# Substitutions in a minibinder against a mannose-6-phosphate isomerase domain protein

The surface covered by this binder was a stretch of strands and adjoining loops, with hydrophobic side chains lying among charged ones. It belongs to a bacterial mannose-6-phosphate isomerase type II C-terminal domain-containing protein, which the 92-residue minibinder met mainly through its first two helices. All structures and binding outcomes here were computed, and none was measured.

Target sequence: MLSMKRIDKPWGYELIFAETEHYIGKILFIVRGKRLSLQFHKKKDETIFLFKGKMLLEVSSKSEPEILESKVMKQGEAHRIVPGTIHRFHALENCEIFEVSTTESDDIIRLKDDYGRVV

Starting binder: NEETEDEAFDRAILAGFRGLRRLYLEYKKTGKKPDFTESQLDYYNFAISNLIKQIKEGKKLVGYTEAELEFIKSDEFKKLIEFLKEELKKLQ

Structure prediction before any mutation:
């Protein structure tokens, strides 16, 4: 039985349930009203699945990266976030999000952080 | 070839500048102010702040068109910066 690794965040917490040389699987728990930083990953390719809750997803377009589009994600929906896509998750309800991704570390560029973390 | 960290960062700056410049020029032409979201303003502030820093550091601006480079050298760039500052005050 694998032990899950918990990482506390200013918006909630993450549980890492899988981490191999090829992929990472984790659950994000985002408290209602909280949001992640506006950010992108240079190389990480990820897919999120909204298991519970309701979330505002803001993403850049690949064809017009100067535009941020907004979408309300509902329970049971998934969205792929390819490398270079600017995005922000904003919990409209308490959210439980499954995330699968490639393994890149130190790969994030934060454009704006509500919690004073360095960009 | 794999994109370096600096290239990804610079591409985000260029895209944000390009987006804000387009909206600013449209506003000047039509008189209709864009209805910015908070995330759009955060993005544009990131891009403009870092572009100003790059100019001060003497960095070569790669990927910009001639029209964009002329805009950056002009008083219009100063007006665009003031426009952004006024919009950002609305978030405070």
């Amino acid at each position: 039985m694998l032990s899950m690794k918990r990482i506390d965040k200013p918006w909630g917490y993450e549980l890492i349930f899988a981490e191999t040389e090829h992929y990472i699987g984790k659950i994000l728990f985002i408290v209602r009203g909280k949001r992640l930083s506006l950010q992108f990953h240079k190389k990480k390719d990820e897919t999120i699945f909204l298991f519970k809750g309701k979330m505002l997803l803001e993403v850049s377009s690949k064809s017009e990266p100067e535009i941020l589009e907004s979408k309300v994600m509902k329970q049971g929906e998934a969205h792929r976030i390819v490398p270079g896509t600017i995005h922000r998750f904003h919990a409209l309800e308490n959210c439980e999000i499954f995330e699968v991704s490639t393994t890149e570390s130190d790969d994030i560029i934060r454009l704006k952080d509500d919690y004073g973390r360095v960009v | 070839n794999e994109e370096t960290e600096d290239e990804a960062f610079d591409r985000a700056i260029l895209a944000g500048f390009r987006g804000l410049r387009r909206l600013y020029l449209e506003y000047k032409k039509t008189g209709k102010k864009p209805d910015f979201t908070e995330s759009q303003l955060d993005y544009y502030n990131f891009a403009i702040s870092n572009l100003i820093k790059q100019i001060k550091e003497g960095k070569k601006l790669v990927g910009y068109t001639e029209a964009e480079l002329e805009f950056i050298k002009s008083d219009e760039f100063k007006k665009l910066i003031e426009f952004l500052k006024e919009e950002l005050k609305k978030l405070q």

Binder helix 1 ran past the target's Lys42, Phe40, Pro65 and Glu66, while helix 2 reached the target's Arg35, Leu68, Arg88, Leu111 and Lys112. Each design was made from, and compared with, the baseline, meaning the best design up to that point.

## Charged contacts and the Glu66 loop

The first design had threonine in place of Asp42, a helix 2 residue that formed salt bridges with the target's Arg88 and Lys112. Computed binding went down. The threonine lay against target Leu38 and Leu111, and the binder's Glu38 picked up a bridge to Lys112, but these contacts apparently did not repay the loss of the aspartate's charge pairing.

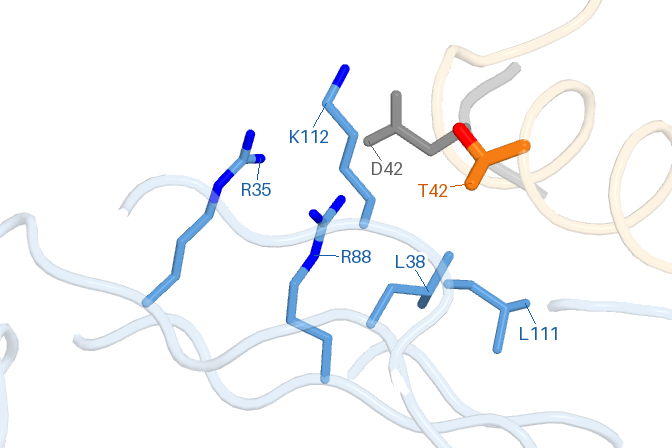
Threonine (orange) in place of Asp42 (gray), with target Arg35, Leu38, Arg88, Leu111 and Lys112 in blue. Here and below, any dashes link polar atoms that lie close in one sampled model; the text follows the consensus of the predictions, so the two can differ.

Lysine went in place of Arg22, which paired with the target's Glu64 and Glu66 from helix 1. Predicted affinity was about the same, and the baseline stood. The lysine only grazed those glutamates, suggesting that the bridges were worth little, as is common for charge pairs open to water.

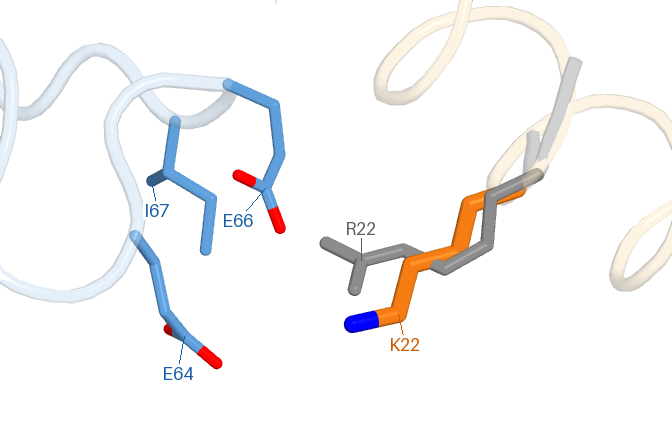
Lysine in place of Arg22, beside target Glu64, Glu66 and Ile67.

A turn back along that helix, lysine was tried in place of Gly19, which made marginal contact with target Glu66. This design was predicted to bind worse. The lysine could not be placed reliably, so its contacts offered no explanation.

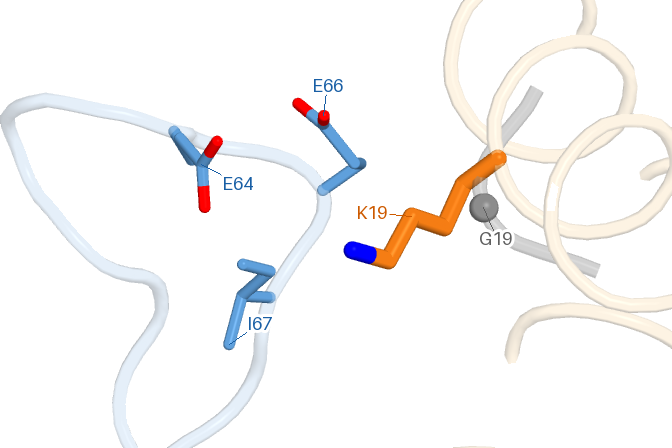
Lysine in place of Gly19, near target Glu64, Glu66 and Ile67.

## The surface around target Phe40 and Lys43

Next came valine in place of Ala8, whose methyl group scarcely reached the target's Phe40 and Lys42. The predicted gain was large, and this design became the baseline. Valine settled against both residues, while the binder's Phe46 gained contact with Phe40 and its Glu5 formed a salt bridge with target Lys43. The branched side chain probably filled a gap between the aromatic ring and the lysine's aliphatic stem.

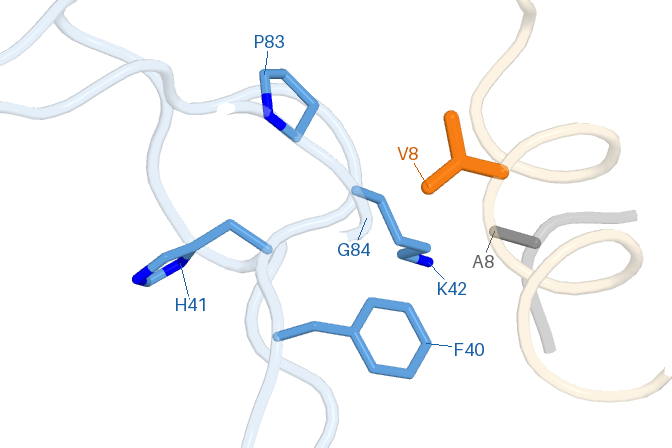
Valine in place of Ala8, with target Phe40, Lys42, Pro83 and Gly84.

On helix 2, tryptophan went in place of Phe46, which now rested on the target's Phe40, Ile109 and Leu111. Predicted affinity increased, and Trp46 joined Val8 in the baseline. The partners were unchanged, so the likely benefit was that the broader indole ring covered more of the same hydrophobic patch.

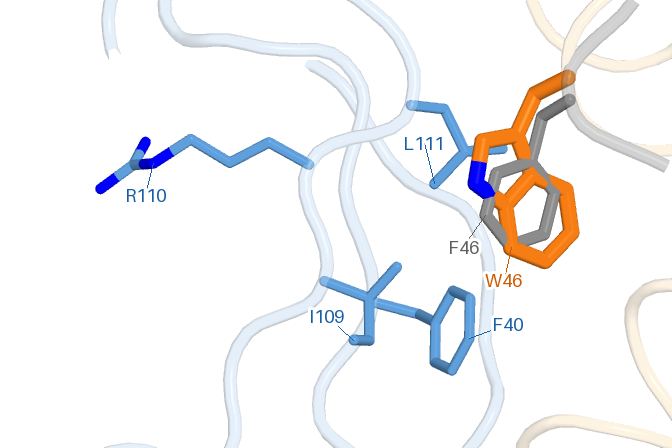
Tryptophan in place of Phe46, with target Phe40, Ile109 and Leu111.

Histidine was put in place of Glu2, in the binder's N-terminal loop. The glutamate had paired with target Lys43 at the start but had no consistent partner in this baseline. Computed binding held level, and the substitution was not kept. Histidine found no lasting contact either, as might be expected at a mobile chain end.

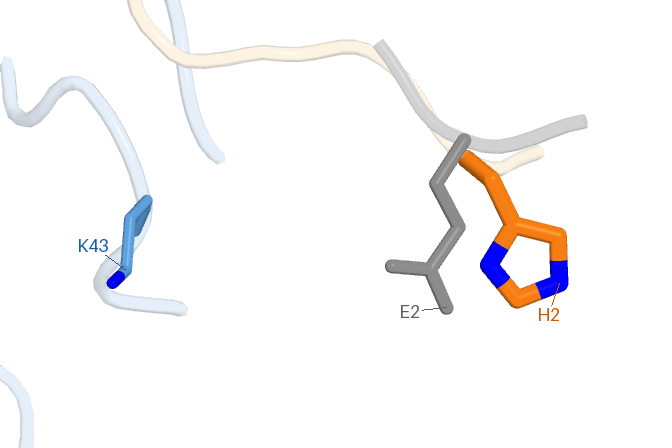
Histidine in place of Glu2, near target Lys43.

## Helix 1 beside target Pro65 and Glu66

One design combined glycine in place of Ala12 with leucine in place of Ala15. The alanines had touched target Phe40 and Pro65, respectively. Together the substitutions were predicted to weaken binding. Glycine lost Phe40, leucine spread across Pro65 and Glu66, and the binder's Tyr43 and Tyr44 lost their hydrogen bonds to that loop's backbone. A gap at position 12, crowding at position 15, or both could have been responsible.

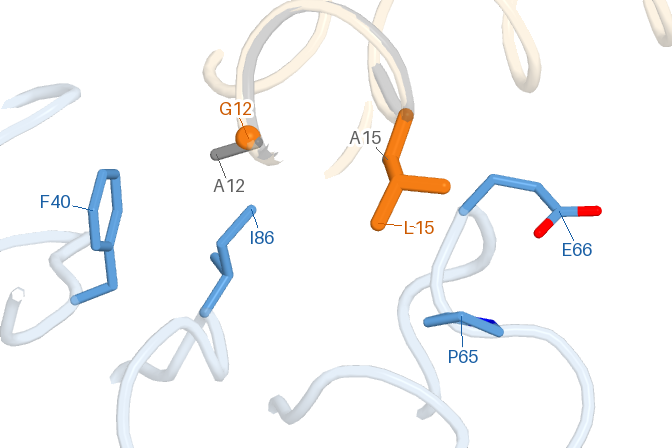
Glycine in place of Ala12 and leucine in place of Ala15, with target Phe40, Pro65, Glu66 and Ile86.

Lysine in place of Gly19 was then tested on the newer baseline, where the glycine still just brushed target Glu66. Computed binding fell sharply. This time the lysine lay against target Glu66 and Ile67, while the binder's Ala15 left Pro65 and both tyrosines lost their backbone hydrogen bonds. I would infer that a long side chain here kept the loop from seating against the binder.

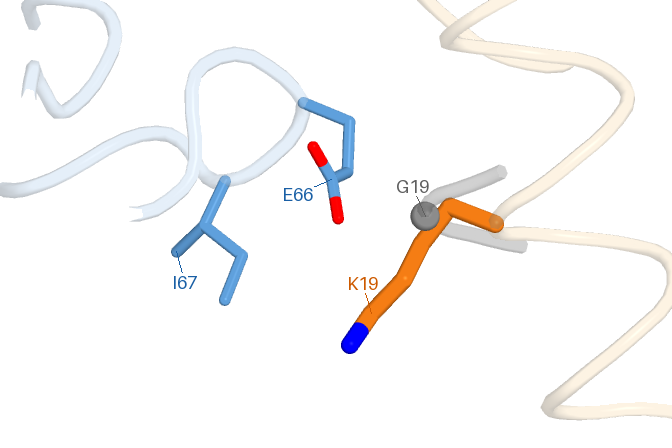
Lysine in place of Gly19, beside target Glu66 and Ile67.

## The strand face and its margins

Lysine in place of Trp46 changed the residue that covered the target's Phe40, Ile109 and Leu111. The result was a large predicted loss. Of those partners lysine kept only Leu111; the binder's Val8 also came off Phe40, and its Asp42 lost the bridge to target Lys112. A thin, charged chain was presumably a poor cover for a broad nonpolar surface.

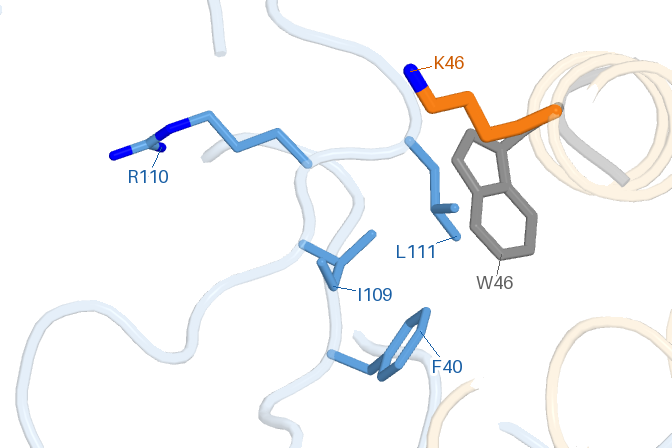
Lysine in place of Trp46, with target Phe40, Ile109 and Leu111.

Lysine in place of Arg22 came up again, with the arginine now bridging only to target Glu66. There was no appreciable change in computed binding, and arginine stayed. The lysine held no stable contact, which again suggested that this charge pair was dispensable.

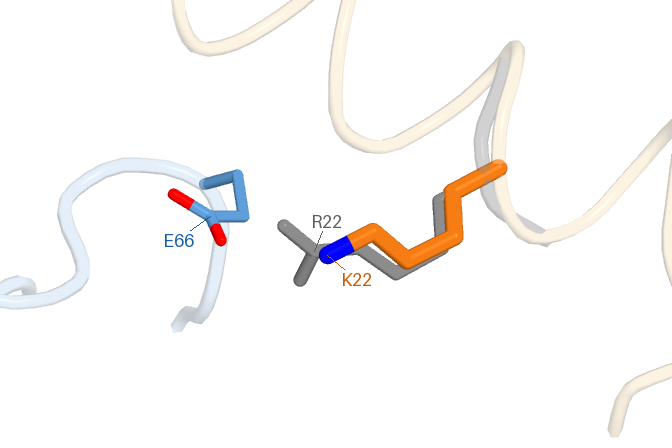
Lysine in place of Arg22, near target Glu66.

Another design paired threonine in place of Asp42 with phenylalanine in place of Trp46. The aspartate had bridged target Arg88 and Lys112, and the tryptophan had covered the Phe40 patch. Predicted affinity decreased. Threonine touched target Leu38, Leu111 and Lys112 without any salt bridge, and phenylalanine kept the tryptophan's partners with a smaller ring. Each had been the less favored residue in an earlier comparison, so both may have contributed.

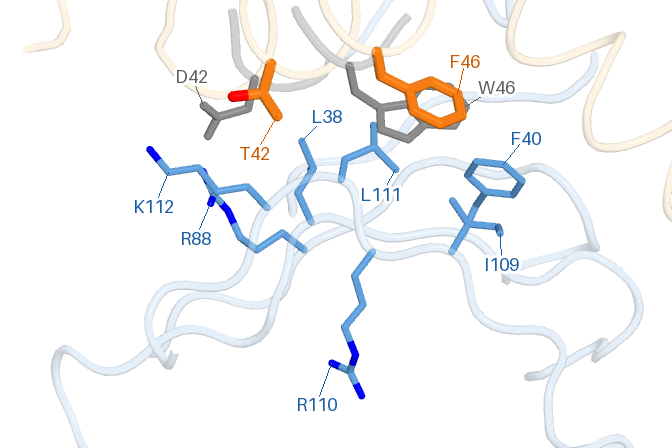
Threonine in place of Asp42 and phenylalanine in place of Trp46, with target Leu38, Phe40, Arg88, Ile109, Leu111 and Lys112.

Phenylalanine in place of Trp46 was also combined with histidine in place of Phe9, which had leaned on target Ile109. The pair was predicted to bind worse. Histidine reached target Phe40 as well as Ile109, and position 46 kept its partners, so no lost contact explained the result. The smaller ring at 46 might have been enough, leaving the histidine's own effect unresolved.

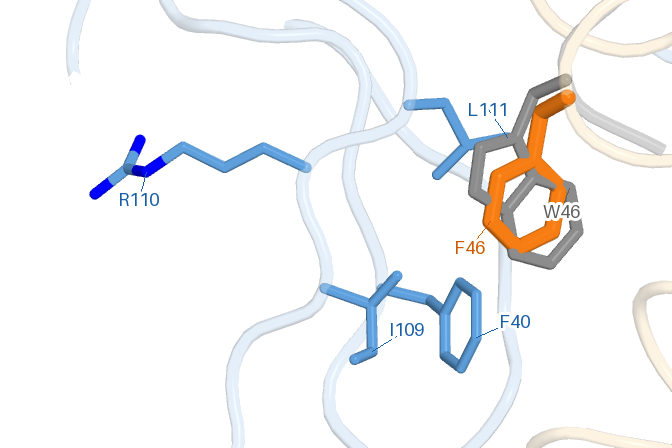
Phenylalanine in place of Trp46, with target Phe40, Ile109 and Leu111.

## Both helices along the Pro65 to Leu68 loop

Serine in place of Gly19 came with asparagine in place of Arg22. Both old residues faced target Glu66, the glycine loosely and the arginine through a salt bridge. Computed binding dropped. Serine made a hydrogen bond to the Glu66 backbone and asparagine had no regular partner, while the binder's Ala15 and Tyr43 lost their hold on target Pro65. Since losing the Arg22 bridge had been tolerated before, I suspect the serine, although this design did not isolate it.

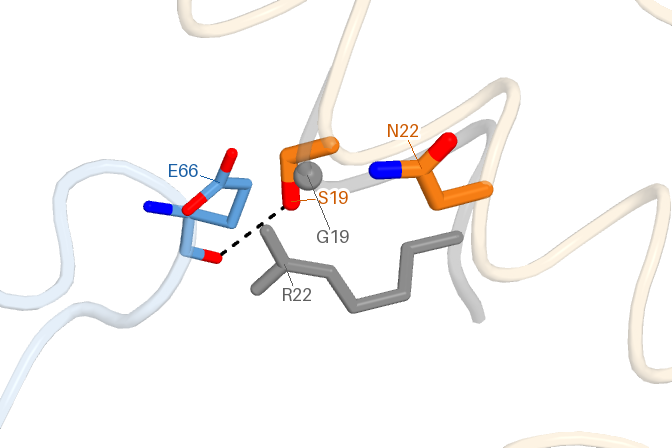
Serine in place of Gly19 and asparagine in place of Arg22, beside target Glu66.

The next design had leucine in place of Asp42 and tryptophan in place of Tyr43. The aspartate had paired with target Arg88 and Lys112; the tyrosine had hydrogen-bonded to the target's Pro65 backbone and touched its Glu66, Ile86 and Leu111. Predicted affinity hardly moved, and neither substitution was kept. Leucine met target Leu38 and Lys112, and tryptophan added target Leu68 while giving up the hydrogen bond. New nonpolar contact may have offset the lost polar interactions, or one substitution may have masked the cost of the other.

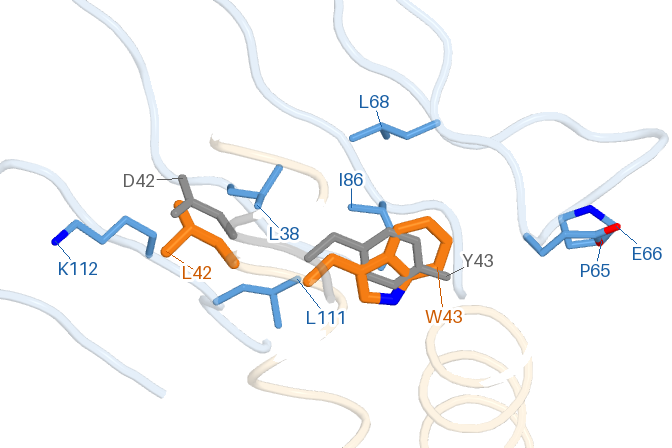
Leucine in place of Asp42 and tryptophan in place of Tyr43, with target Leu38, Pro65, Glu66, Leu68, Ile86, Leu111 and Lys112.

## Between target Phe40 and the Pro83 loop

Tryptophan was tried in place of Val8, which sat against the target's Phe40 and Lys42. This design was predicted to bind far worse. The indole kept Lys42 but lay toward target Pro83 and Gly84, losing Phe40. It was probably too large for the space that alanine had underfilled and valine had fitted.

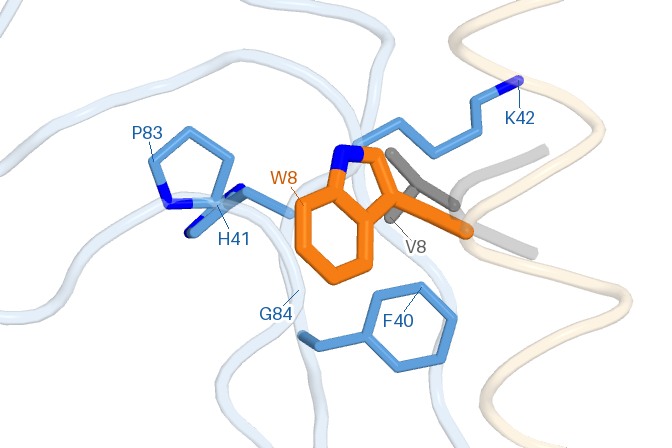
Tryptophan in place of Val8, with target Phe40, Lys42, Pro83 and Gly84.

Valine in place of Ala12 was combined with alanine in place of Leu23. Ala12 had touched target Phe40, whereas Leu23 had no persistent contact with the target. Computed binding went up, and both substitutions entered the baseline. Valine kept Phe40 and extended to target Gly84 and Ile86, and the binder's Arg11 gained a hydrogen bond to the backbone of target Pro83. Ala23 found no partner, making the fuller packing at position 12 the likelier cause, though the two were not tested apart.

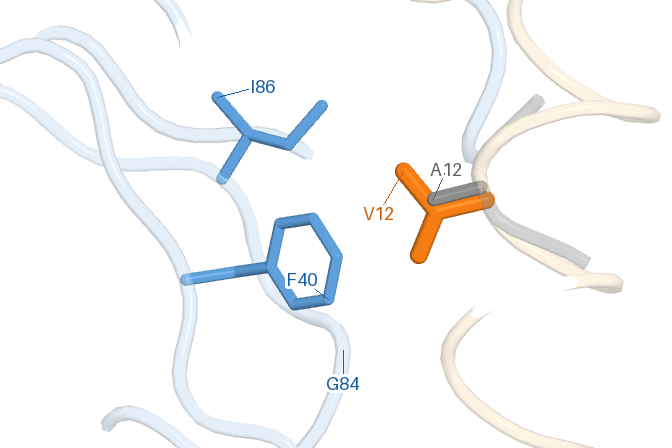
Valine in place of Ala12, with target Phe40, Gly84 and Ile86.

Lysine then went in place of Arg11, the donor of that hydrogen bond to target Pro83. Predicted binding was essentially unchanged, so the baseline kept its arginine. Lysine made no sustained contact, and the binder's Val8 slipped off target Phe40. The hydrogen bond seemed to add little, and Val12 may have made that slip easier to tolerate.

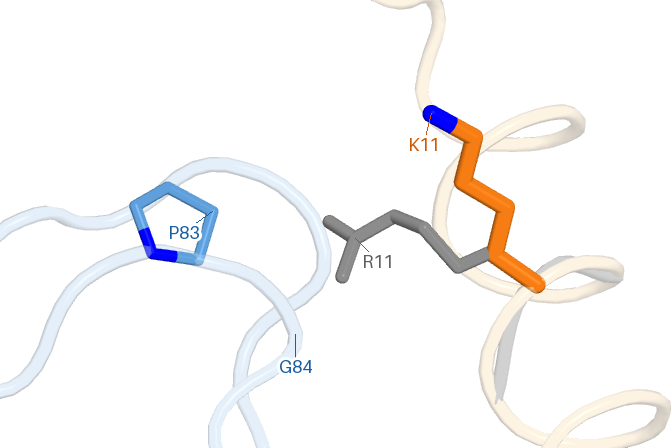
Lysine in place of Arg11, near target Pro83 and Gly84.

## Helix 2 at target Leu68

Methionine was put in place of Gln40, which lay against target Leu68 and hydrogen-bonded to its backbone. The design was predicted to bind about as well as the baseline and was not carried forward. Methionine still touched Leu68 but lacked the hydrogen bond, suggesting that a nonpolar chain of similar length could serve here.

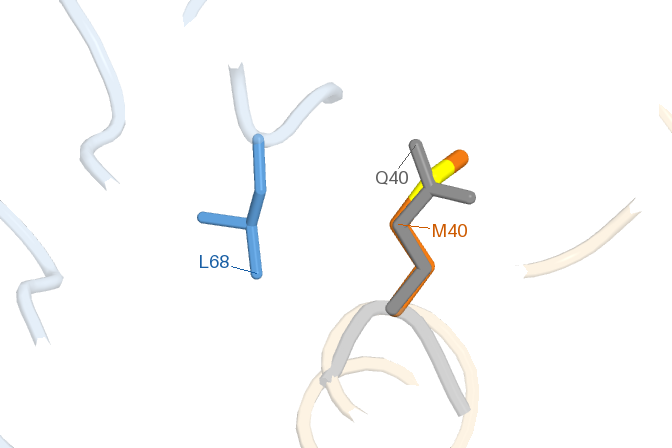
Methionine in place of Gln40, beside target Leu68.

## The interface as a whole

The best design carried valine in place of Ala8, valine in place of Ala12, alanine in place of Leu23 and tryptophan in place of Phe46. It was predicted to bind far better than the starting binder, and its interface was modelled with confidence.

Final binder: NEETEDEVFDRVILAGFRGLRRAYLEYKKTGKKPDFTESQLDYYNWAISNLIKQIKEGKKLVGYTEAELEFIKSDEFKKLIEFLKEELKKLQ

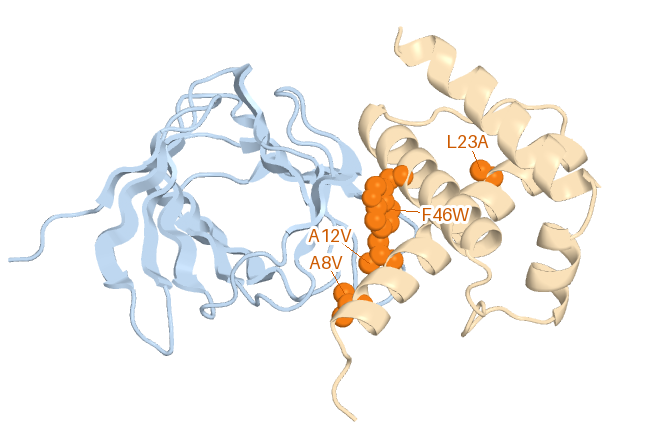
The final complex, with the target pale blue, the binder pale orange and the side chains that differ from the start as orange spheres.

Above all, the predictions favored hydrophobic side chains of matched size around the target's Phe40. That meant valine at binder position 8, probably valine at 12, and tryptophan at 46, where a broad ring also covered target Ile109 and Leu111. They strongly disfavored a bulky tryptophan at 8 and a charged lysine at 46.

Along the target's Pro65 loop, they favored small binder residues, Ala15 and Gly19, with Tyr43 and Tyr44 hydrogen-bonded to the loop backbone. Every design that enlarged position 15 or 19 showed a predicted loss, although only lysine at 19 was tested alone. At binder position 42, facing target Arg88 and Lys112, aspartate was preferred to threonine, while leucine was tolerated alongside tryptophan at 43. The substitutions tried singly at binder positions 2, 11, 22 and 40 made little predicted difference. The favored binder fitted closely around Phe40 and left the Pro65 loop uncrowded.